Designing a nanobody against a putative glyceraldehyde-3-phosphate dehydrogenase

The starting design was a 120-residue nanobody, modelled with its CDR3 loop lying along a strand of the target, a putative glyceraldehyde-3-phosphate dehydrogenase from Pseudomonadota. The structures and binding effects described here, however reasonable they seem, were computed and not measured.

Target, possibly a single domain of the protein: MSKTPVIVCTAHRGVVFGDTKNPKKNPIKLKNARMCLYWPSEIGGVFGLGDVGPNADTKISATLSKIELRDVTAVFAVSSEAVKAWKKAPVQGRS

Starting nanobody: QVQLQESGGGLVQAGGSLRLSCAASGSTSRIVAMGWYRQAPGKQRELLASITNGGETYYADSVKDRFTISRDNAKNTVYLQINSLKPEDTAVYYCNSLILEGPIYFRSYWGQGTQVTVSS

A model of the two together, with the target as the first chain:
């Protein structure tokens, strides 16, 4: 089945990008997940992370192959442009 | 499904103003926010301003004293007043709408964009 790229927000301030087979489930399972640890103000929060993706000043975690997220508060579809930016983003602490 | 149509772009001299419009059609009752982005050649698309159904607004720091977003709820239309234009504001300006498509699932829809060109 096709996988859908999403950003998942959790009750504990998690903001996690990943692929899911069912974007409307809670709990939600994500593959190849990356967390946004910090975004600069010009990103425009989760909306910009989903529509445009991280920029060079955005801090993104290393990839986790699988994760199950509970207490999901919102799920955002991610544009193809944003998916490319998320996949290219360096791991936090690299230049 | 929501369709967005931008208008109001064009060529203007530095210091001038334009008013951009974005009309939404289709399943507009589920729109929770609308906003404006721009993309200059070779650059990443950037968020400029947004407005929620409740009338709450957001502005990027780079434009907050020159740009104003407003909404006409009766016409499902948002406007971006862009004043004191500079050559660096030259870009394609895109309207965006954020739609709630389930209890907690959000999706964005985009217009085709309108060109704004600012001459020095």

Residues are numbered sequentially along each chain. Binder I104 and F106 made backbone hydrogen bonds to the target strand, I104 with V75 and F106 with V75 and A77. Nearby, binder L98 rested against target F47 and F76. On a target helix, D51 formed hydrogen bonds with binder Y37, N96 and S108, while the neighboring target V52 lay against the nanobody framework. Each mutant was made from the best design so far, called the reference, and compared with it. All changes were in the binder.

1. Changing E to K at position 101, F to L at position 106 and R to L at position 107 was predicted to weaken binding greatly. In the reference, E101 had only grazed target K24, F106 had covered target A74 and F76, and R107 had leaned on target A77. The mutant could not be placed reliably on the target, so no new contacts were available to show whether the lost ring or the altered charges mattered.

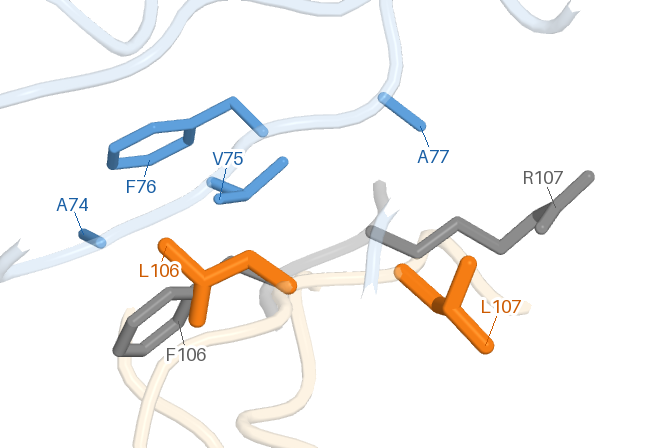
F to L at position 106 and R to L at position 107 beside target A74, V75, F76 and A77, with old side chains gray, new ones orange and target residues blue. The close-ups each come from a single predicted structure, whose polar contacts are dashed; a bond that most other predictions lack is treated as absent in the text.

2. Y to L at position 58, together with I to L at position 104, was predicted to be harmless but no improvement. Position 58 lost its hydrogen bond to the backbone of target S41. Like isoleucine, L104 touched target V72 and T73 and kept the backbone bond to V75. The bond from Y58 thus appeared dispensable, and the starting design remained the reference.

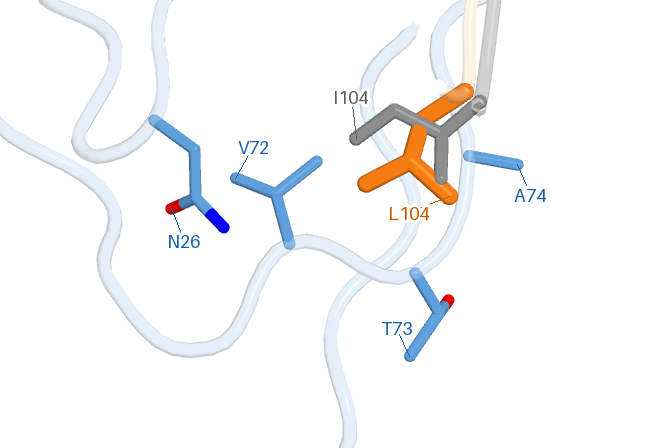
I to L at position 104, near target V72, T73 and A74.

3. The calculation was indifferent to L to I at position 98 combined with I to L at position 104. I98 still reached target F47 but no longer F76, while L104 kept target T73 and the backbone bond to V75 but lost V72. Exchanging these similar aliphatic side chains seemed to matter little, and neither change was kept.

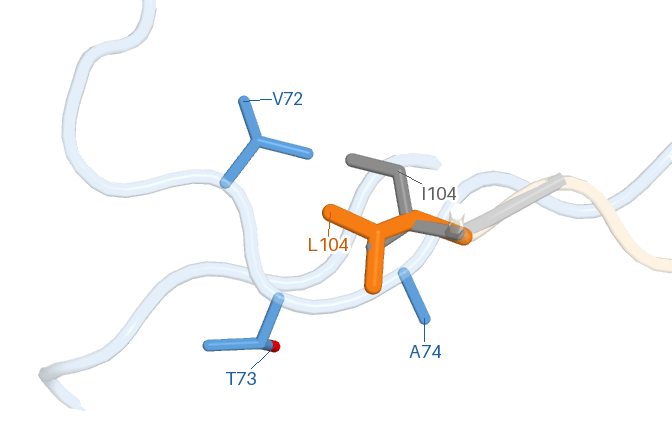
I to L at position 104, shown with target V72, T73 and A74.

4. A mutant with I to T at position 99, P to R at position 103 and F to L at position 106 was computed to be unfavorable. Neither I99 nor P103 had made a lasting contact with the target, whereas F106 had sat directly on its strand. No dependable pose emerged. Losing the ring might have reduced packing, or losing the proline might have loosened the loop, but these effects could not be separated.

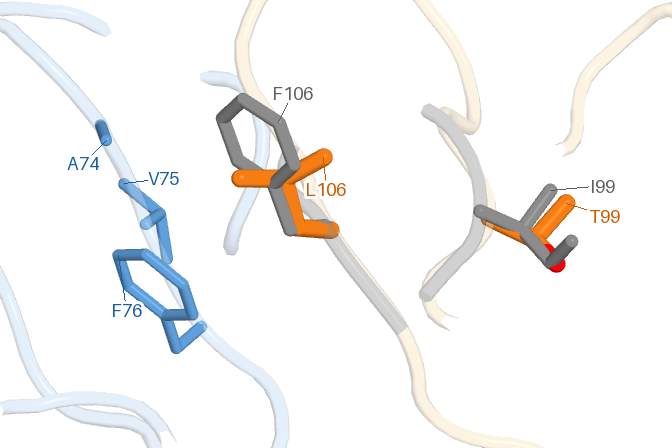
F to L at position 106 and I to T at position 99, with target A74, V75 and F76.

5. Y to N at position 58 and L to W at position 98 were together predicted to strengthen binding greatly. W98 kept leucine's contacts with target F47 and F76, extended to G50 and D51, and formed a hydrogen bond with D51. Tryptophan offers a broad ring and an NH donor, a plausible match for aromatic residues beside a carboxylate. N58 gave up the bond to target S41 and only brushed the surface, making W98 the likelier source of the gain. Elsewhere, binder A33 came against target F47, while binder Q44 and L47 lost their packing with target V52 and G44, respectively. This mutant became the reference.

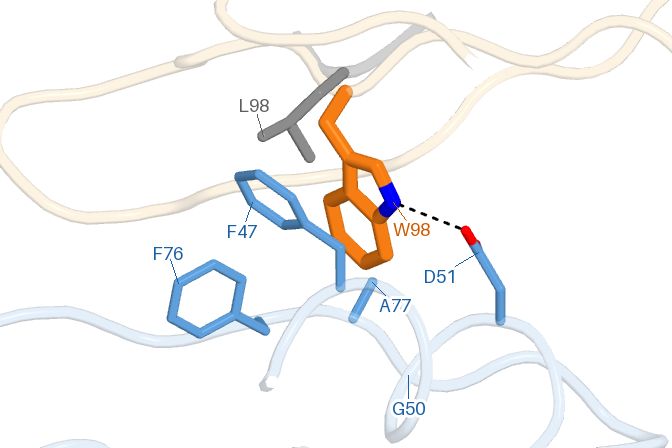
L to W at position 98, among target F47, G50, D51 and F76.

6. The calculation strongly disfavored A to Y at position 33, W to K at position 98 and R to E at position 107. K98 formed a salt bridge with target D51 and still touched F47, but lost G50 and F76. Y33 met target F47 as alanine had, and E107, like arginine, scarcely reached target A77. Binder Q44 gained contacts with target V52 and P54. The new interactions apparently could not replace the tryptophan ring, although the other changes may have added to the cost.

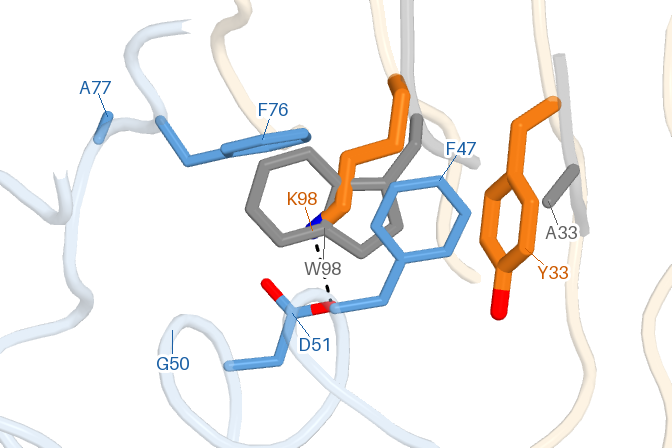
W to K at position 98 and A to Y at position 33, with target F47, G50, D51 and F76.

7. T to K at position 57 with W to L at position 98 was expected to hurt badly. Neither residue at position 57 engaged the target steadily. L98 retained only target F47, and the packing of binder A33 on target F47 and binder Y37 on target D51 also disappeared. Because N58 was still present, this result supported tryptophan as the main cause of the earlier gain.

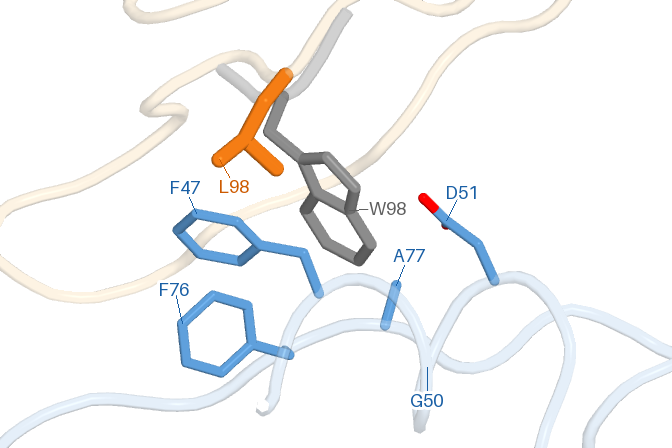
W to L at position 98, beside target F47, G50, D51 and F76.

8. Changing A to P at position 33 and F to N at position 106 was predicted to be very harmful. A33 had touched target F47, and F106 had lain over target A74 and F76. The mutant had no trustworthy placement. Proline could have distorted the binder backbone, and a small polar asparagine would probably have covered the hydrophobic patch poorly.

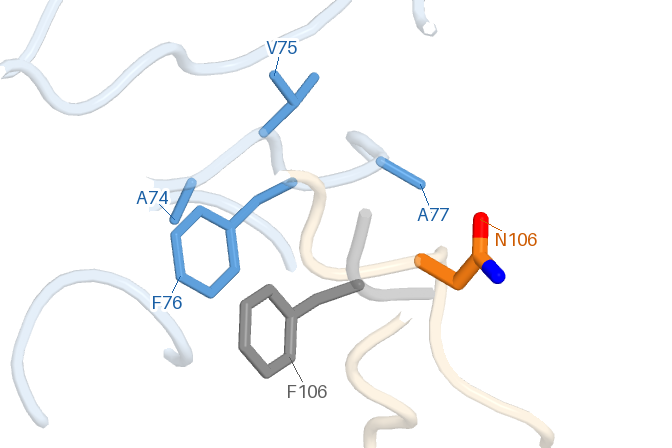
F to N at position 106, overlaid on the reference pose beside target A74, V75, F76 and A77.

9. W to S at position 98 plus S to D at position 108 was computed to be highly unfavorable. Both original residues had hydrogen-bonded to target D51. The mutant's position on the target was uncertain, but either change offered a possible explanation: serine was too small to fill the tryptophan's space, and aspartate would have brought a negative charge close to that of D51.

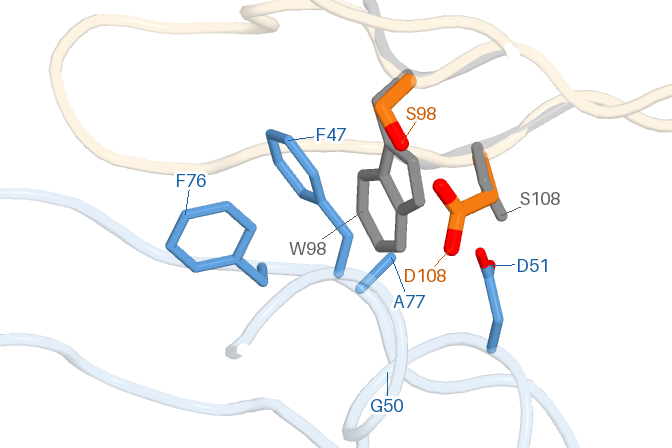
W to S at position 98 and S to D at position 108, overlaid on the reference pose with target F47, D51 and F76.

10. Binding was predicted to weaken sharply with V to I at position 32 and N to D at position 96. V32 had made only glancing contact with target F47, while N96 had hydrogen-bonded to target D51. No reliable complex was obtained. Aspartate resembles asparagine in shape but replaces its donor with a negative charge, so repulsion from D51 was a likely, though unproven, cause.

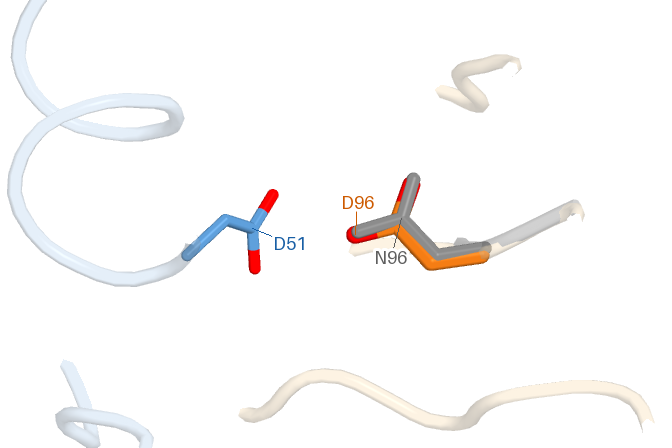
N to D at position 96, superimposed on the reference pose next to target D51.

11. I to L at position 104 and F to L at position 106 were together expected neither to help nor to hurt. L104 reproduced the contacts of isoleucine. L106 lost target A74 but kept F76 and the backbone bonds to V75 and A77. A ring at position 106 therefore seemed unnecessary with W98 present, and the losses in mutants 1 and 4 may have reflected their other changes or the absence of that tryptophan. The reference was retained.

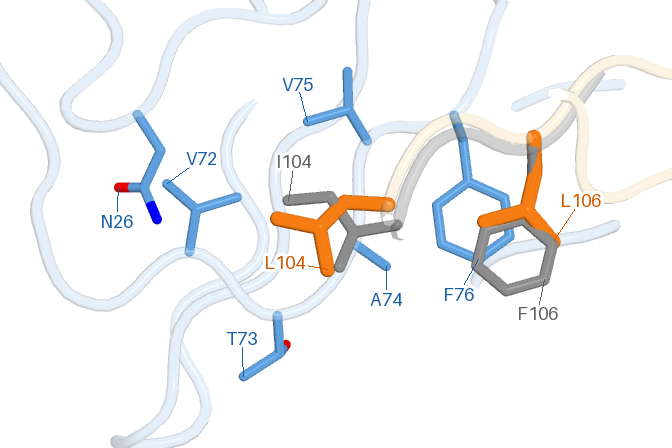
I to L at position 104 and F to L at position 106, along target V72 through F76.

12. The calculation disfavored Y to E at position 105 paired with R to F at position 107. Y105 had rested on target V75, but E105 only skimmed target P23, K24 and V75. F107 met target A77 more fully than arginine had. The packing lost at position 105 may have outweighed that gained at position 107.

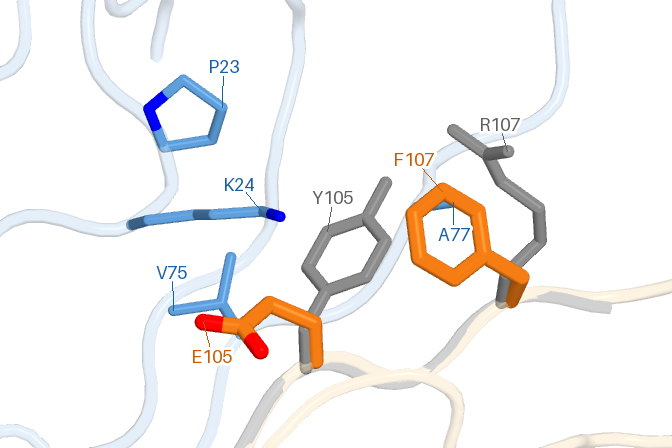
Y to E at position 105 and R to F at position 107, with target P23, K24, V75 and A77.

13. G to Q at position 102 with F to Y at position 106 was expected to help. Glycine had made no lasting contact, whereas Q102 reached target K24. Y106 preserved the packing on target A74 and F76 and the backbone bonds to V75 and A77. The added glutamine contact offered a possible explanation, but the tyrosine might also have contributed. Both changes passed into the new reference.

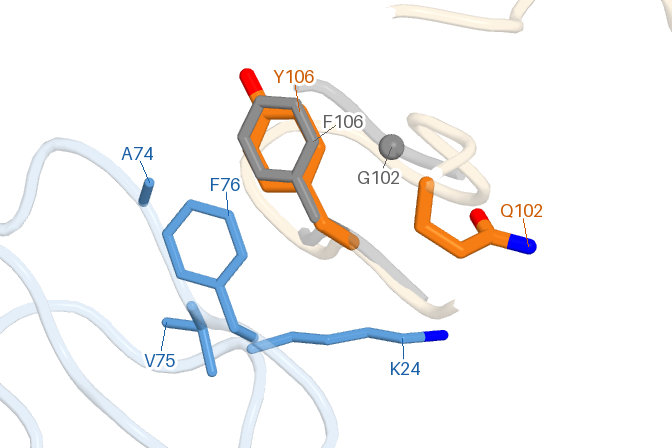
F to Y at position 106 and G to Q at position 102, with target K24, A74, V75 and F76.

14. The calculation favored Y to F at position 105, R to H at position 107 and S to N at position 108. F105 kept target V75 but lost P23, H107 settled against target A77, which arginine had only grazed, and N108 maintained the hydrogen bond to target D51. Binder R45 gained packing on target V52, while binder V32 lost its contact with target F47. These small shifts singled out no one cause, and all three changes were carried forward as the reference.

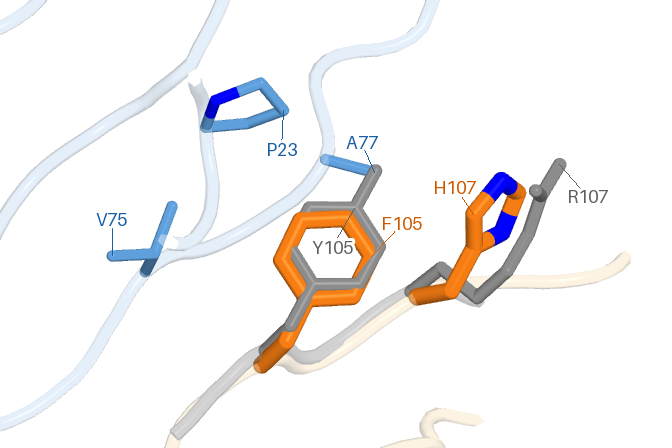
Y to F at position 105 and R to H at position 107, near target P23, V75 and A77.

15. Y to T at position 106 combined with N to Q at position 108 was predicted to be very harmful. Y106 had covered target A74 and F76, and N108 had bonded to target D51. With no dependable pose for the mutant, the reasons remained speculative. Threonine may have offered too little hydrophobic surface, or glutamine may have been too long to position its amide well.

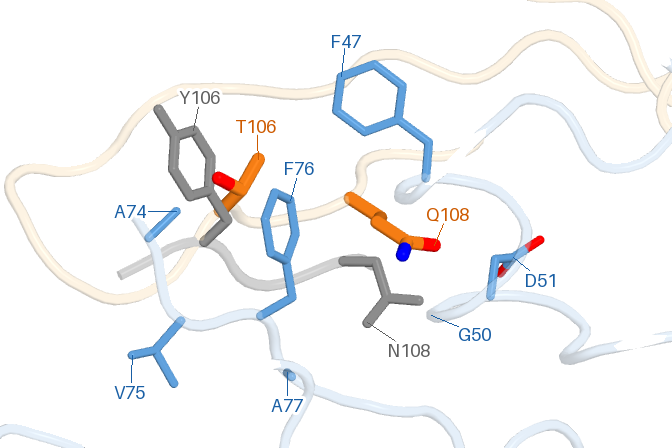
Y to T at position 106 and N to Q at position 108, with target D51, A74, F76 and A77.

16. A mutant carrying A to E at position 33, W to F at position 98 and Y to F at position 106 was computed to be strongly unfavorable. Its contacts could not be established. Phenylalanine had served at position 106 in earlier references, so the other changes were more suspect. E33 put a charge where alanine had touched target F47, and F98 lacked the NH with which tryptophan could bond to target D51.

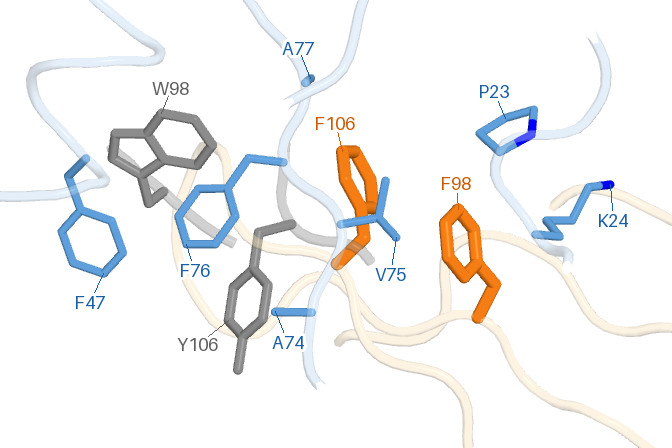
Y to F at position 106 and W to F at position 98, with target F47, A74, V75 and F76.

17. Changing W to I at position 98, Y to A at position 106 and N to Q at position 108 was predicted to weaken binding severely. The mutant lacked the rings that had met target F76 and altered a hydrogen-bond partner of target D51. It found no convincing placement, so the loss could not be assigned to any one change.

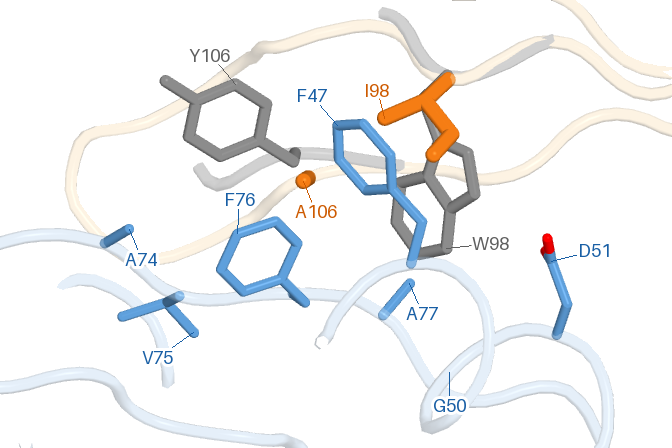
W to I at position 98 and Y to A at position 106, overlaid on the reference pose with target F47, D51, A74 and F76.

The best design was mutant 14, predicted to bind far more strongly than the starting nanobody and modelled with a confident interface. It carried the new residues N58, W98, Q102, F105, Y106, H107 and N108.

Final nanobody: QVQLQESGGGLVQAGGSLRLSCAASGSTSRIVAMGWYRQAPGKQRELLASITNGGETNYADSVKDRFTISRDNAKNTVYLQINSLKPEDTAVYYCNSWILEQPIFYHNYWGQGTQVTVSS

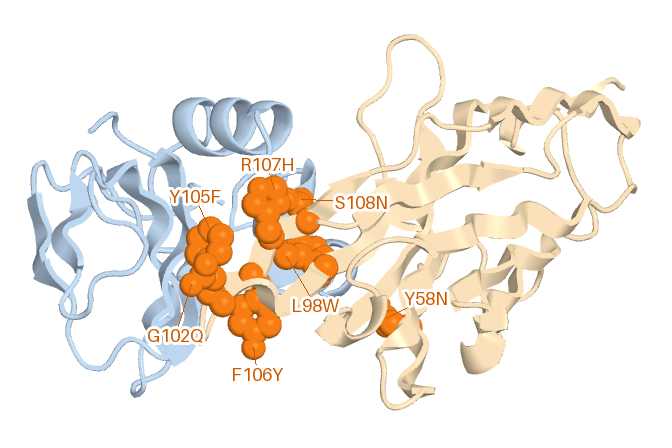
The whole final complex, with the target pale blue, the binder pale orange and the side chains that differ from the start as orange spheres.

Above all, the predictions favored tryptophan at binder position 98, spanning target F47, G50 and F76 while hydrogen-bonding to D51. They favored neutral donors around that aspartate, namely binder Y37, N96 and asparagine or serine at position 108, with framework W110 against target D51 and framework R45 meeting target V52 and E81. Along the target strand, they favored backbone pairing with V75 and A77, supported by binder isoleucine or leucine at position 104, an aromatic residue at 105 and a large hydrophobic or aromatic side chain at 106. Binder Q102 and H107 added contacts at either end, though each was favored only in company with other changes.

The disfavored mutants also carried several changes apiece, so their warnings were less specific. Taken together, the predictions argued against replacing W98, placing acids at binder positions 96 or 108 near target D51, putting glutamate at 105, shrinking 106 to a small or polar residue, and exchanging the compact A33 for a bulky, charged or rigid one.